The site on this Roadblock/LAMTOR2 domain-containing protein from Bdelloidea poses a mixed chemical problem: a binder must cover exposed hydrophobic side chains while accommodating the polar side chains and backbone groups around them.

Target sequence: MTLPQLFAHIDGIEAVLVLDKDGTPILKLPTAEIVDQLDLQTIIPSAQTLQDQSQRTNLKKLKTIVTYWSARQIITYNVPPLVFIIAADTTVNTGALLNLYTDFQTIATENFTNKS

Starting nanobody (VHH) sequence: QVQLQESGGGLVQAGGSLRLSCAASGRTSRIYVMGWFRQAPGKEREFVAAIRLKGGSTKYVDSVKGRFTISRDNSKNTVYLEMNSLKPEDTAVYYCGAVKMETDYPYLEEWYVYWGQGTQVTVSS

Folding the sequences together gives this model.
């Protein structure tokens, strides 16, 4: 499944943001304007802090962070060397969104690690 | 829910011109981007041009820049592809597609959820 197909397949996805290893946005879907209006920059430093602190635990790899807000849910997926962030309305099944982790692993491998 | 109907295809000599039309009907208020793709025999369908219905910004594949112009008539829910200086390599079935959200990446076929039946363009040498 490609990133544009998420929007067609799962009704209620509002935005997808992809960050590189340095935290720099490399992809904003569906538009940069829509993603920027969600003000995800205030959330990103908190997710980074949690990821950094997780390395001091015996829980091994931090995979996802879910936050629920009044208008939407935001899920951060740690798929090194990338980070994926989804904003979706509250009616979307969170378990279905969490299952996207394996799709994001495939996307990262095919498009950003062995890019040909 | 949305139906797209292409027209205007045909046979034309190299160097000639042709105008394709794509009329949208049904729930067109939910359409934000319309575009043209083409498929030559034995090849994958490729992006040609797209237009945002709000604001009118356009995007073209490099091989048609300067020769093709996409435009729209909002009152008729119709987009046009004016093709000038046609070459034999432009021979293909041309498909109109529509996207139900704005996108910065209208060249990606996966955004398009509504498609027309296609119209044949044949450019003879």
């Amino acid at each position: 499944m490609t990133l544009p197909q998420l929007f067609a397949h799962i009704d209620g996805i509002e935005a997808v943001l992809v960050l590189d290893k340095d935290g720099t946005p490399i992809l904003k879907l569906p538009t940069a304007e829509i993603v920027d209006q969600l003000d995800l920059q205030t959330i990103i430093p908190s997710a980074q802090t949690l990821q950094d602190q997780s390395q001091r635990t015996n829980l091994k790899k931090l995979k996802t962070i879910v936050t629920y807000w009044s208008a939407r849910q935001i899920i951060t997926y740690n798929v090194p060397p990338l980070v994926f962030i989804i904003a979706a309305d509250t009616t979307v099944n969170t378990g279905a969104l969490l299952n996207l982790y394996t799709d994001f692993q495939t996307i990262a491998t095919e498009n950003f690690t062995n890019k040909s | 829910q949305v139906q797209l109907q292409e027209s205007g295809g045909g046979l034309v000599q190299a160097g000639g011109s042709l105008r394709l039309s794509c009329a949208a009907s049904g729930r067109t208020s939910r359409i934000y981007v319309m575009g043209w793709f083409r498929q030559a025999p034995g090849k994958e369908r490729e992006f040609v041009a797209a237009i945002r219905l709000k604001g009118g910004s356009t995007k073209y594949v490099d091989s048609v820049k300067g020769r093709f112009t996409i435009s729209r008539d909002n009152s008729k829910n119709t987009v046009y592809l004016e093709m000038n200086s046609l070459k034999p390599e432009d021979t293909a079935v041309y498909y109109c597609g529509a996207v139900k959200m704005e996108t910065d990446y209208p060249y990606l076929e996966e955004w398009y959820v509504y498609w027309g039946q296609g119209t044949q363009v044949t450019v003879s040498s």

Numbering is sequential along each chain, not by an antibody scheme. All structures were predicted, and each outcome reflects the model's assessment of the interface rather than a measurement.

The starting nanobody engaged through its CDR3 loop. Its Met101, Tyr105 and Trp111 covered a patch formed by target Pro4, Phe7, Leu27, Leu29 and Pro30, while its Thr103 and Asp104 hydrogen-bonded to the target backbone.

## Round 1: position 108

Proline in place of binder Leu108 was predicted to impair binding severely. Leucine had only grazed target Pro4, yet the variant could not be placed reliably. Proline restricts the backbone and lacks an amide hydrogen, so it may have distorted CDR3.

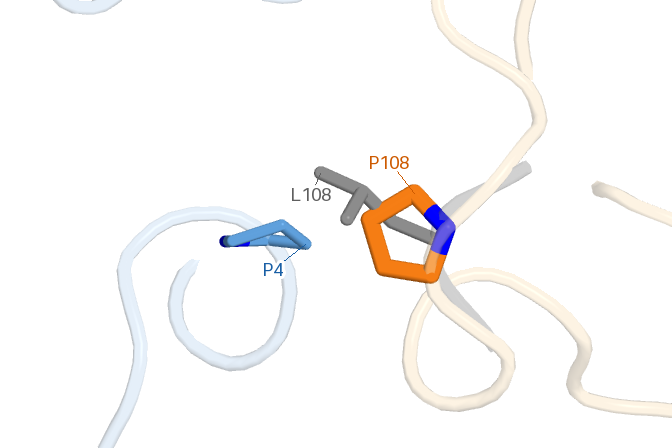
Proline (orange) in place of Leu108 (gray), overlaid on the earlier pose, with target Pro4 (blue). These views use one predicted model apiece and draw its polar contacts as dashes; the text follows the consensus of the predictions, so the two can differ.

## Round 2: position 111

With tyrosine in place of binder Trp111, the nanobody was expected to be a much weaker binder. Tryptophan had rested against target Pro4, Phe7, Leu29 and Pro30, and no dependable pose emerged without it. The smaller, more polar ring probably could not span this patch.

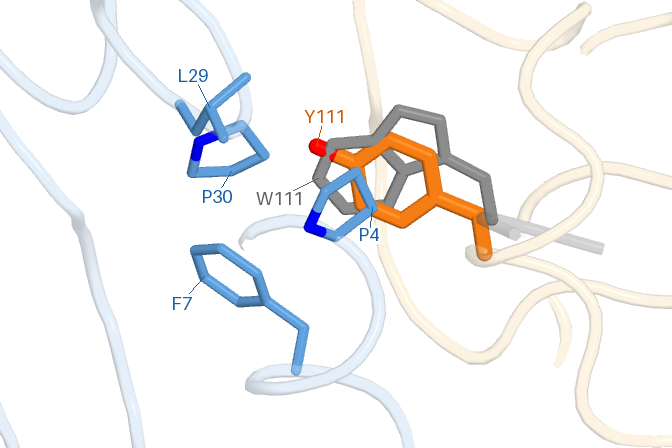
Tyrosine in place of Trp111, with target Pro4, Phe7, Leu29 and Pro30.

## Round 3: position 108

Asparagine in place of binder Leu108 was predicted to leave binding about the same and was not kept. Both side chains only brushed target Pro4, suggesting that leucine's hydrophobicity contributed little. Nearby, binder Glu110 shifted its contact from target Gln5 to Thr2.

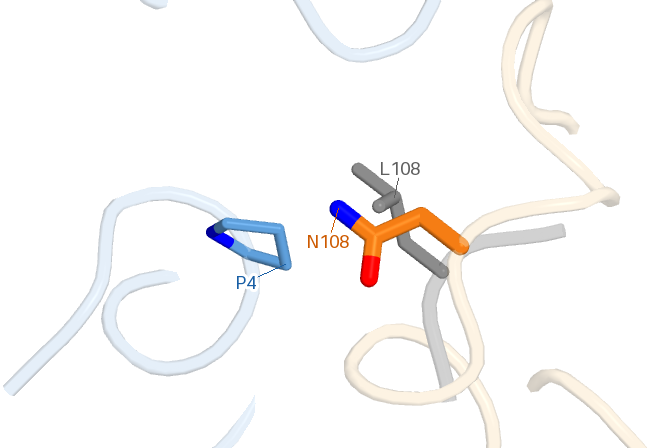
Asparagine in place of Leu108, with target Pro4.

## Round 4: position 105

Leucine in place of binder Tyr105 was expected to reduce affinity. Tyrosine had lain against Leu27 and Leu29 on a target strand, whereas the variant's placement was uncertain. Hydrophobicity alone was apparently no substitute for the flat phenolic ring.

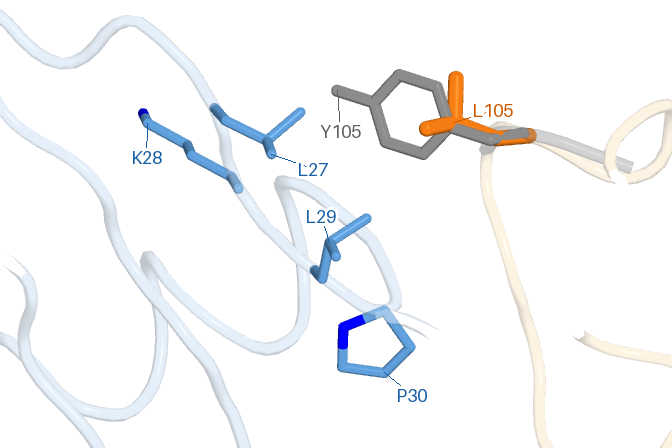
Leucine in place of Tyr105, with target Leu27, Lys28, Leu29 and Pro30.

## Round 5: position 113

Lysine in place of binder Val113 was predicted to weaken binding. Both residues made only marginal contact with target Ala8, and binder Leu108 settled more closely against target Pro4. These contacts did not explain the loss.

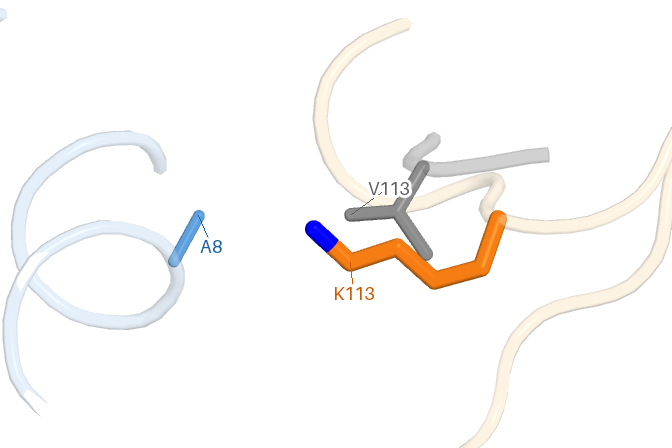
Lysine in place of Val113, with target Ala8.

## Round 6: position 103

Serine in place of binder Thr103 was predicted to impair binding. Threonine had hydrogen-bonded to the backbone of target Pro30, and the variant had no reliable pose. Since serine retains the hydroxyl, threonine's methyl group may have helped orient it or shape the loop.

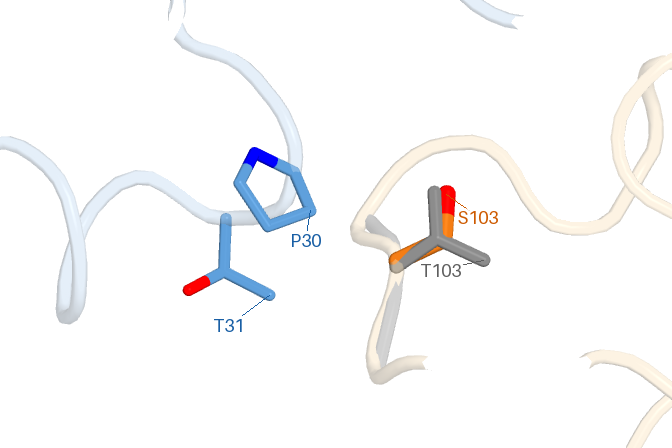
Serine in place of Thr103, with target Pro30 and Thr31.

## Round 7: position 104

Tyrosine in place of binder Asp104 was expected to reduce affinity sharply. Aspartate had formed a backbone-to-backbone hydrogen bond with target Pro30, leaned on Thr31 and hydrogen-bonded to the Ala32 backbone. The variant could not be positioned with confidence, plausibly because a bulky ring did not fit this close polar arrangement.

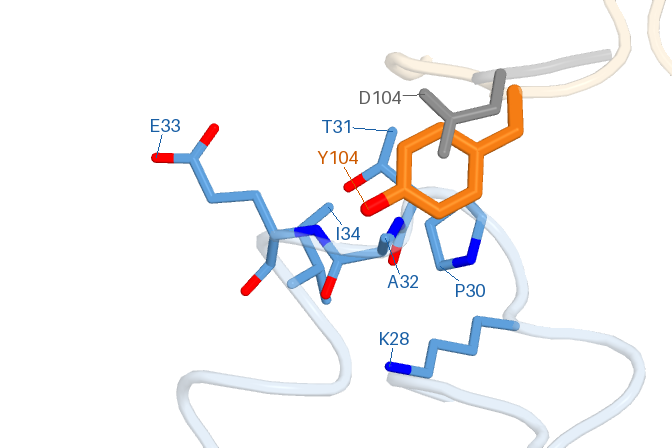
Tyrosine in place of Asp104, overlaid on the earlier pose, with target residues including Pro30, Thr31 and Ala32.

## Round 8: position 105

Tryptophan in place of binder Tyr105 was predicted to weaken binding greatly. Tyrosine's packing against target Leu27 and Leu29 gave way to an uncertain pose. Together with the leucine result, this suggested a need for tyrosine's particular size and shape.

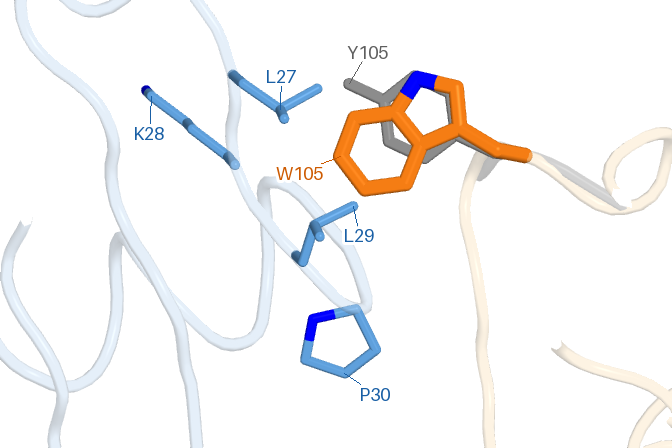
Tryptophan in place of Tyr105, overlaid on the earlier pose, with target Leu27 through Pro30.

## Round 9: position 110

Aspartate in place of binder Glu110 was predicted to improve binding, and this variant became the working design. Aspartate kept glutamate's contact with target Gln5 and added a hydrogen bond to Thr2. Being one methylene shorter, it probably held the same charge in a better position, with less flexibility to lose.

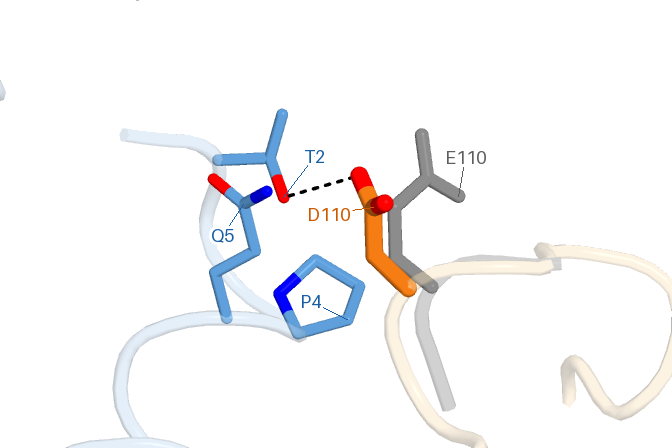
Aspartate in place of Glu110, with target Thr2, Pro4 and Gln5.

## Round 10: position 113

With threonine in place of binder Val113, the variant was expected to be a weaker binder than the working design. Valine by now sat against target Ala8, which threonine scarcely reached. Exchanging a methyl for a hydroxyl apparently cost packing without earning a hydrogen bond in this setting.

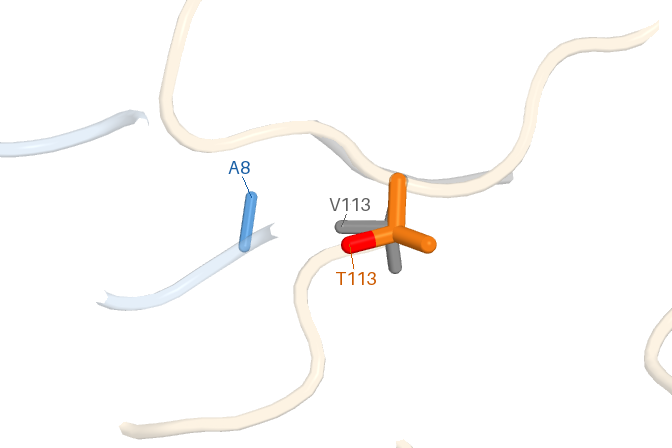
Threonine in place of Val113, with target Ala8.

## Round 11: positions 105 and 110

Tryptophan in place of binder Tyr105, together with asparagine in place of Asp110, was predicted to impair binding severely. Tyrosine had covered target Leu27 and Leu29, and aspartate had engaged Thr2 and Gln5; the variant gave no trustworthy pose. Tryptophan alone had been very unfavorable in round 8, so asparagine's share could not be judged here.

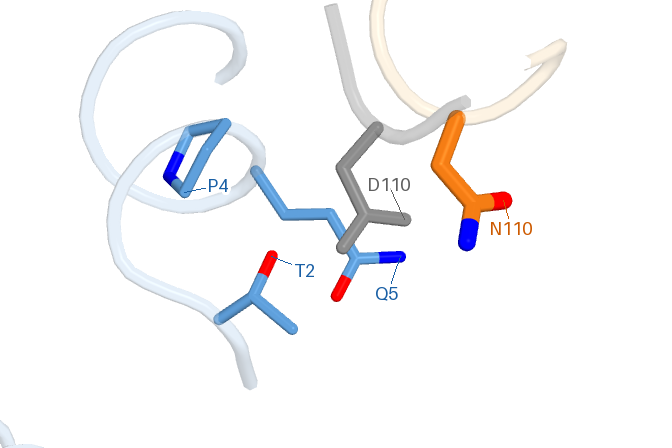
Asparagine in place of Asp110, with target Thr2, Pro4 and Gln5.

## Round 12: position 108

Histidine in place of binder Leu108 was expected to leave affinity essentially unchanged and was not adopted. Leucine's glancing contact with target Pro4 disappeared and histidine found no consistent partner, again suggesting that this contact mattered little.

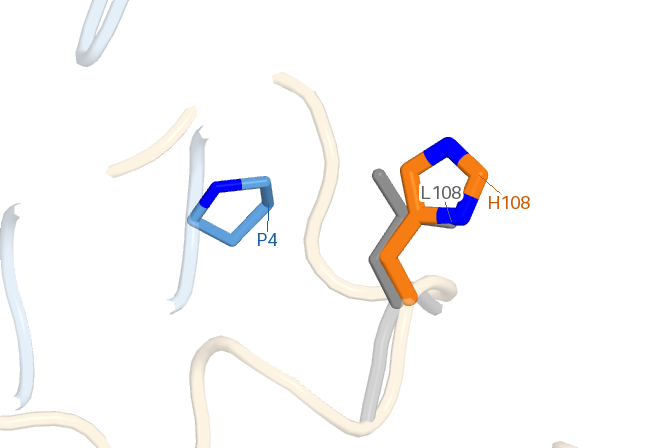
Histidine in place of Leu108, with target Pro4.

## Round 13: position 104

Serine in place of binder Asp104 was predicted to weaken binding greatly. No reliable arrangement replaced aspartate's contacts with target Pro30, Thr31 and Ala32. With both small serine and large tyrosine disfavored, the carboxylate's reach and hydrogen bonding seemed more important than size alone.

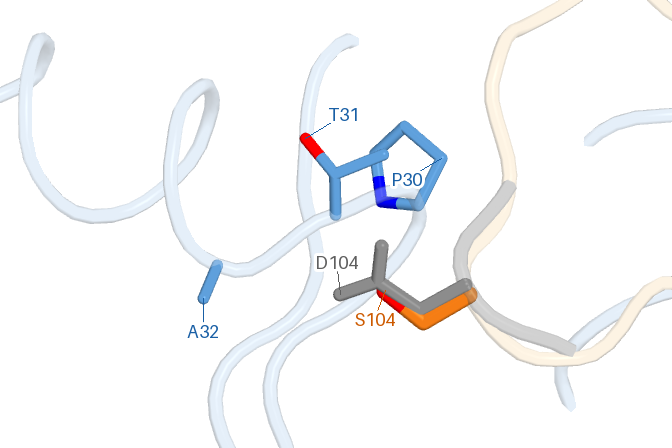
Serine in place of Asp104, overlaid on the earlier pose, with target Pro30, Thr31 and Ala32.

## Round 14: position 108

Asparagine in place of binder Leu108, now alongside Asp110, was expected to enhance affinity and entered the working design. Like leucine, it only skimmed target Pro4, so the contacts did not explain the gain. Its neutral result in round 3 suggested a dependence on the residue at binder position 110.

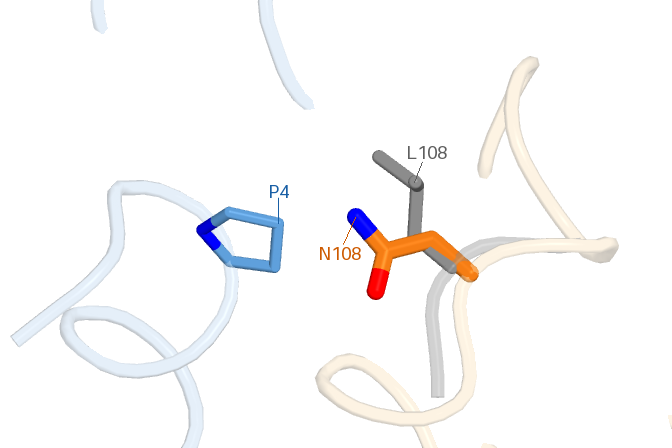
Asparagine in place of Leu108, with target Pro4.

## Round 15: positions 52 and 113

Serine in place of binder Arg52 in CDR2, combined with threonine in place of Val113, was predicted to strengthen binding, and both were kept. Arginine had grazed target Thr31, whereas serine made no lasting contact. Threonine exchanged valine's packing against target Ala8 for a hydrogen bond to its backbone, and binder Tyr105 lost contact with target Leu27.

The new bond may have given the hydroxyl the partner it lacked in round 10. However, serine was never tried alone and Asn108 had since been added, so neither replacement could be credited separately.

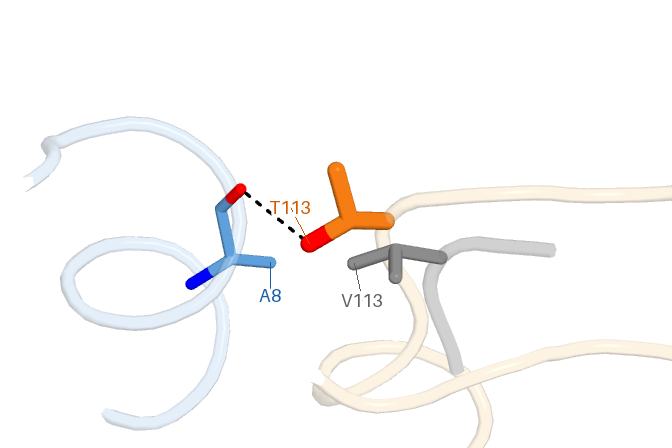
Threonine in place of Val113, with target Ala8.

## Round 16: position 110

Asparagine in place of binder Asp110 was expected to reduce affinity sharply and was discarded. Aspartate had hydrogen-bonded to target Thr2 and rested against Pro4 and Gln5, while the variant's pose was unresolved. Asparagine is similar in size but neutral, and glutamate had supported a pose, so the negative charge probably mattered.

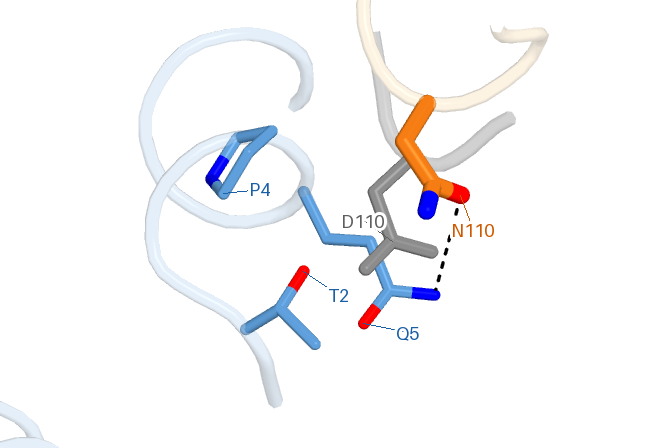
Asparagine in place of Asp110, with target Thr2, Pro4 and Gln5.

## The resulting design

The best design came from round 15. It carried Ser52, Asn108, Asp110 and Thr113 and was expected to be a much stronger binder than the starting nanobody.

Final sequence: QVQLQESGGGLVQAGGSLRLSCAASGRTSRIYVMGWFRQAPGKEREFVAAISLKGGSTKYVDSVKGRFTISRDNSKNTVYLEMNSLKPEDTAVYYCGAVKMETDYPYNEDWYTYWGQGTQVTVSS

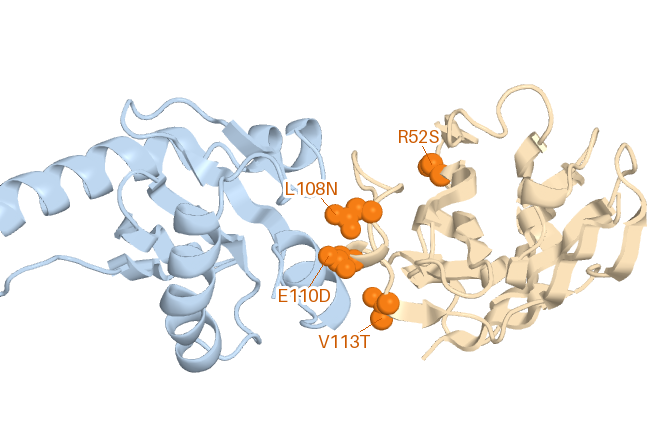
The final complex, with the target pale blue, the binder pale orange and side chains that differ from the start as orange spheres.

Its confidently predicted interface also included a salt bridge from binder Lys100 to target Asp11. Binder Tyr105 lay against target Leu29 and Ser116, and binder Asn108 hydrogen-bonded to the Ser116 backbone.

For this target, the predictions favored a hydrophobic CDR3 center bordered by short polar side chains. In the binder, that meant tryptophan at 111 and tyrosine at 105, accompanied by the unvaried Met101, with aspartate at 104 facing the target backbone and aspartate at 110 reaching target Thr2. Threonine was preferred to serine at binder position 103. Other preferences depended on context: Asn108 helped alongside Asp110, and Thr113 was favored only in a design also carrying Ser52 and Asn108. The predictions argued against proline at 108, lysine at 113, resizing either aromatic side chain, and removing the carboxylate at 104 or 110.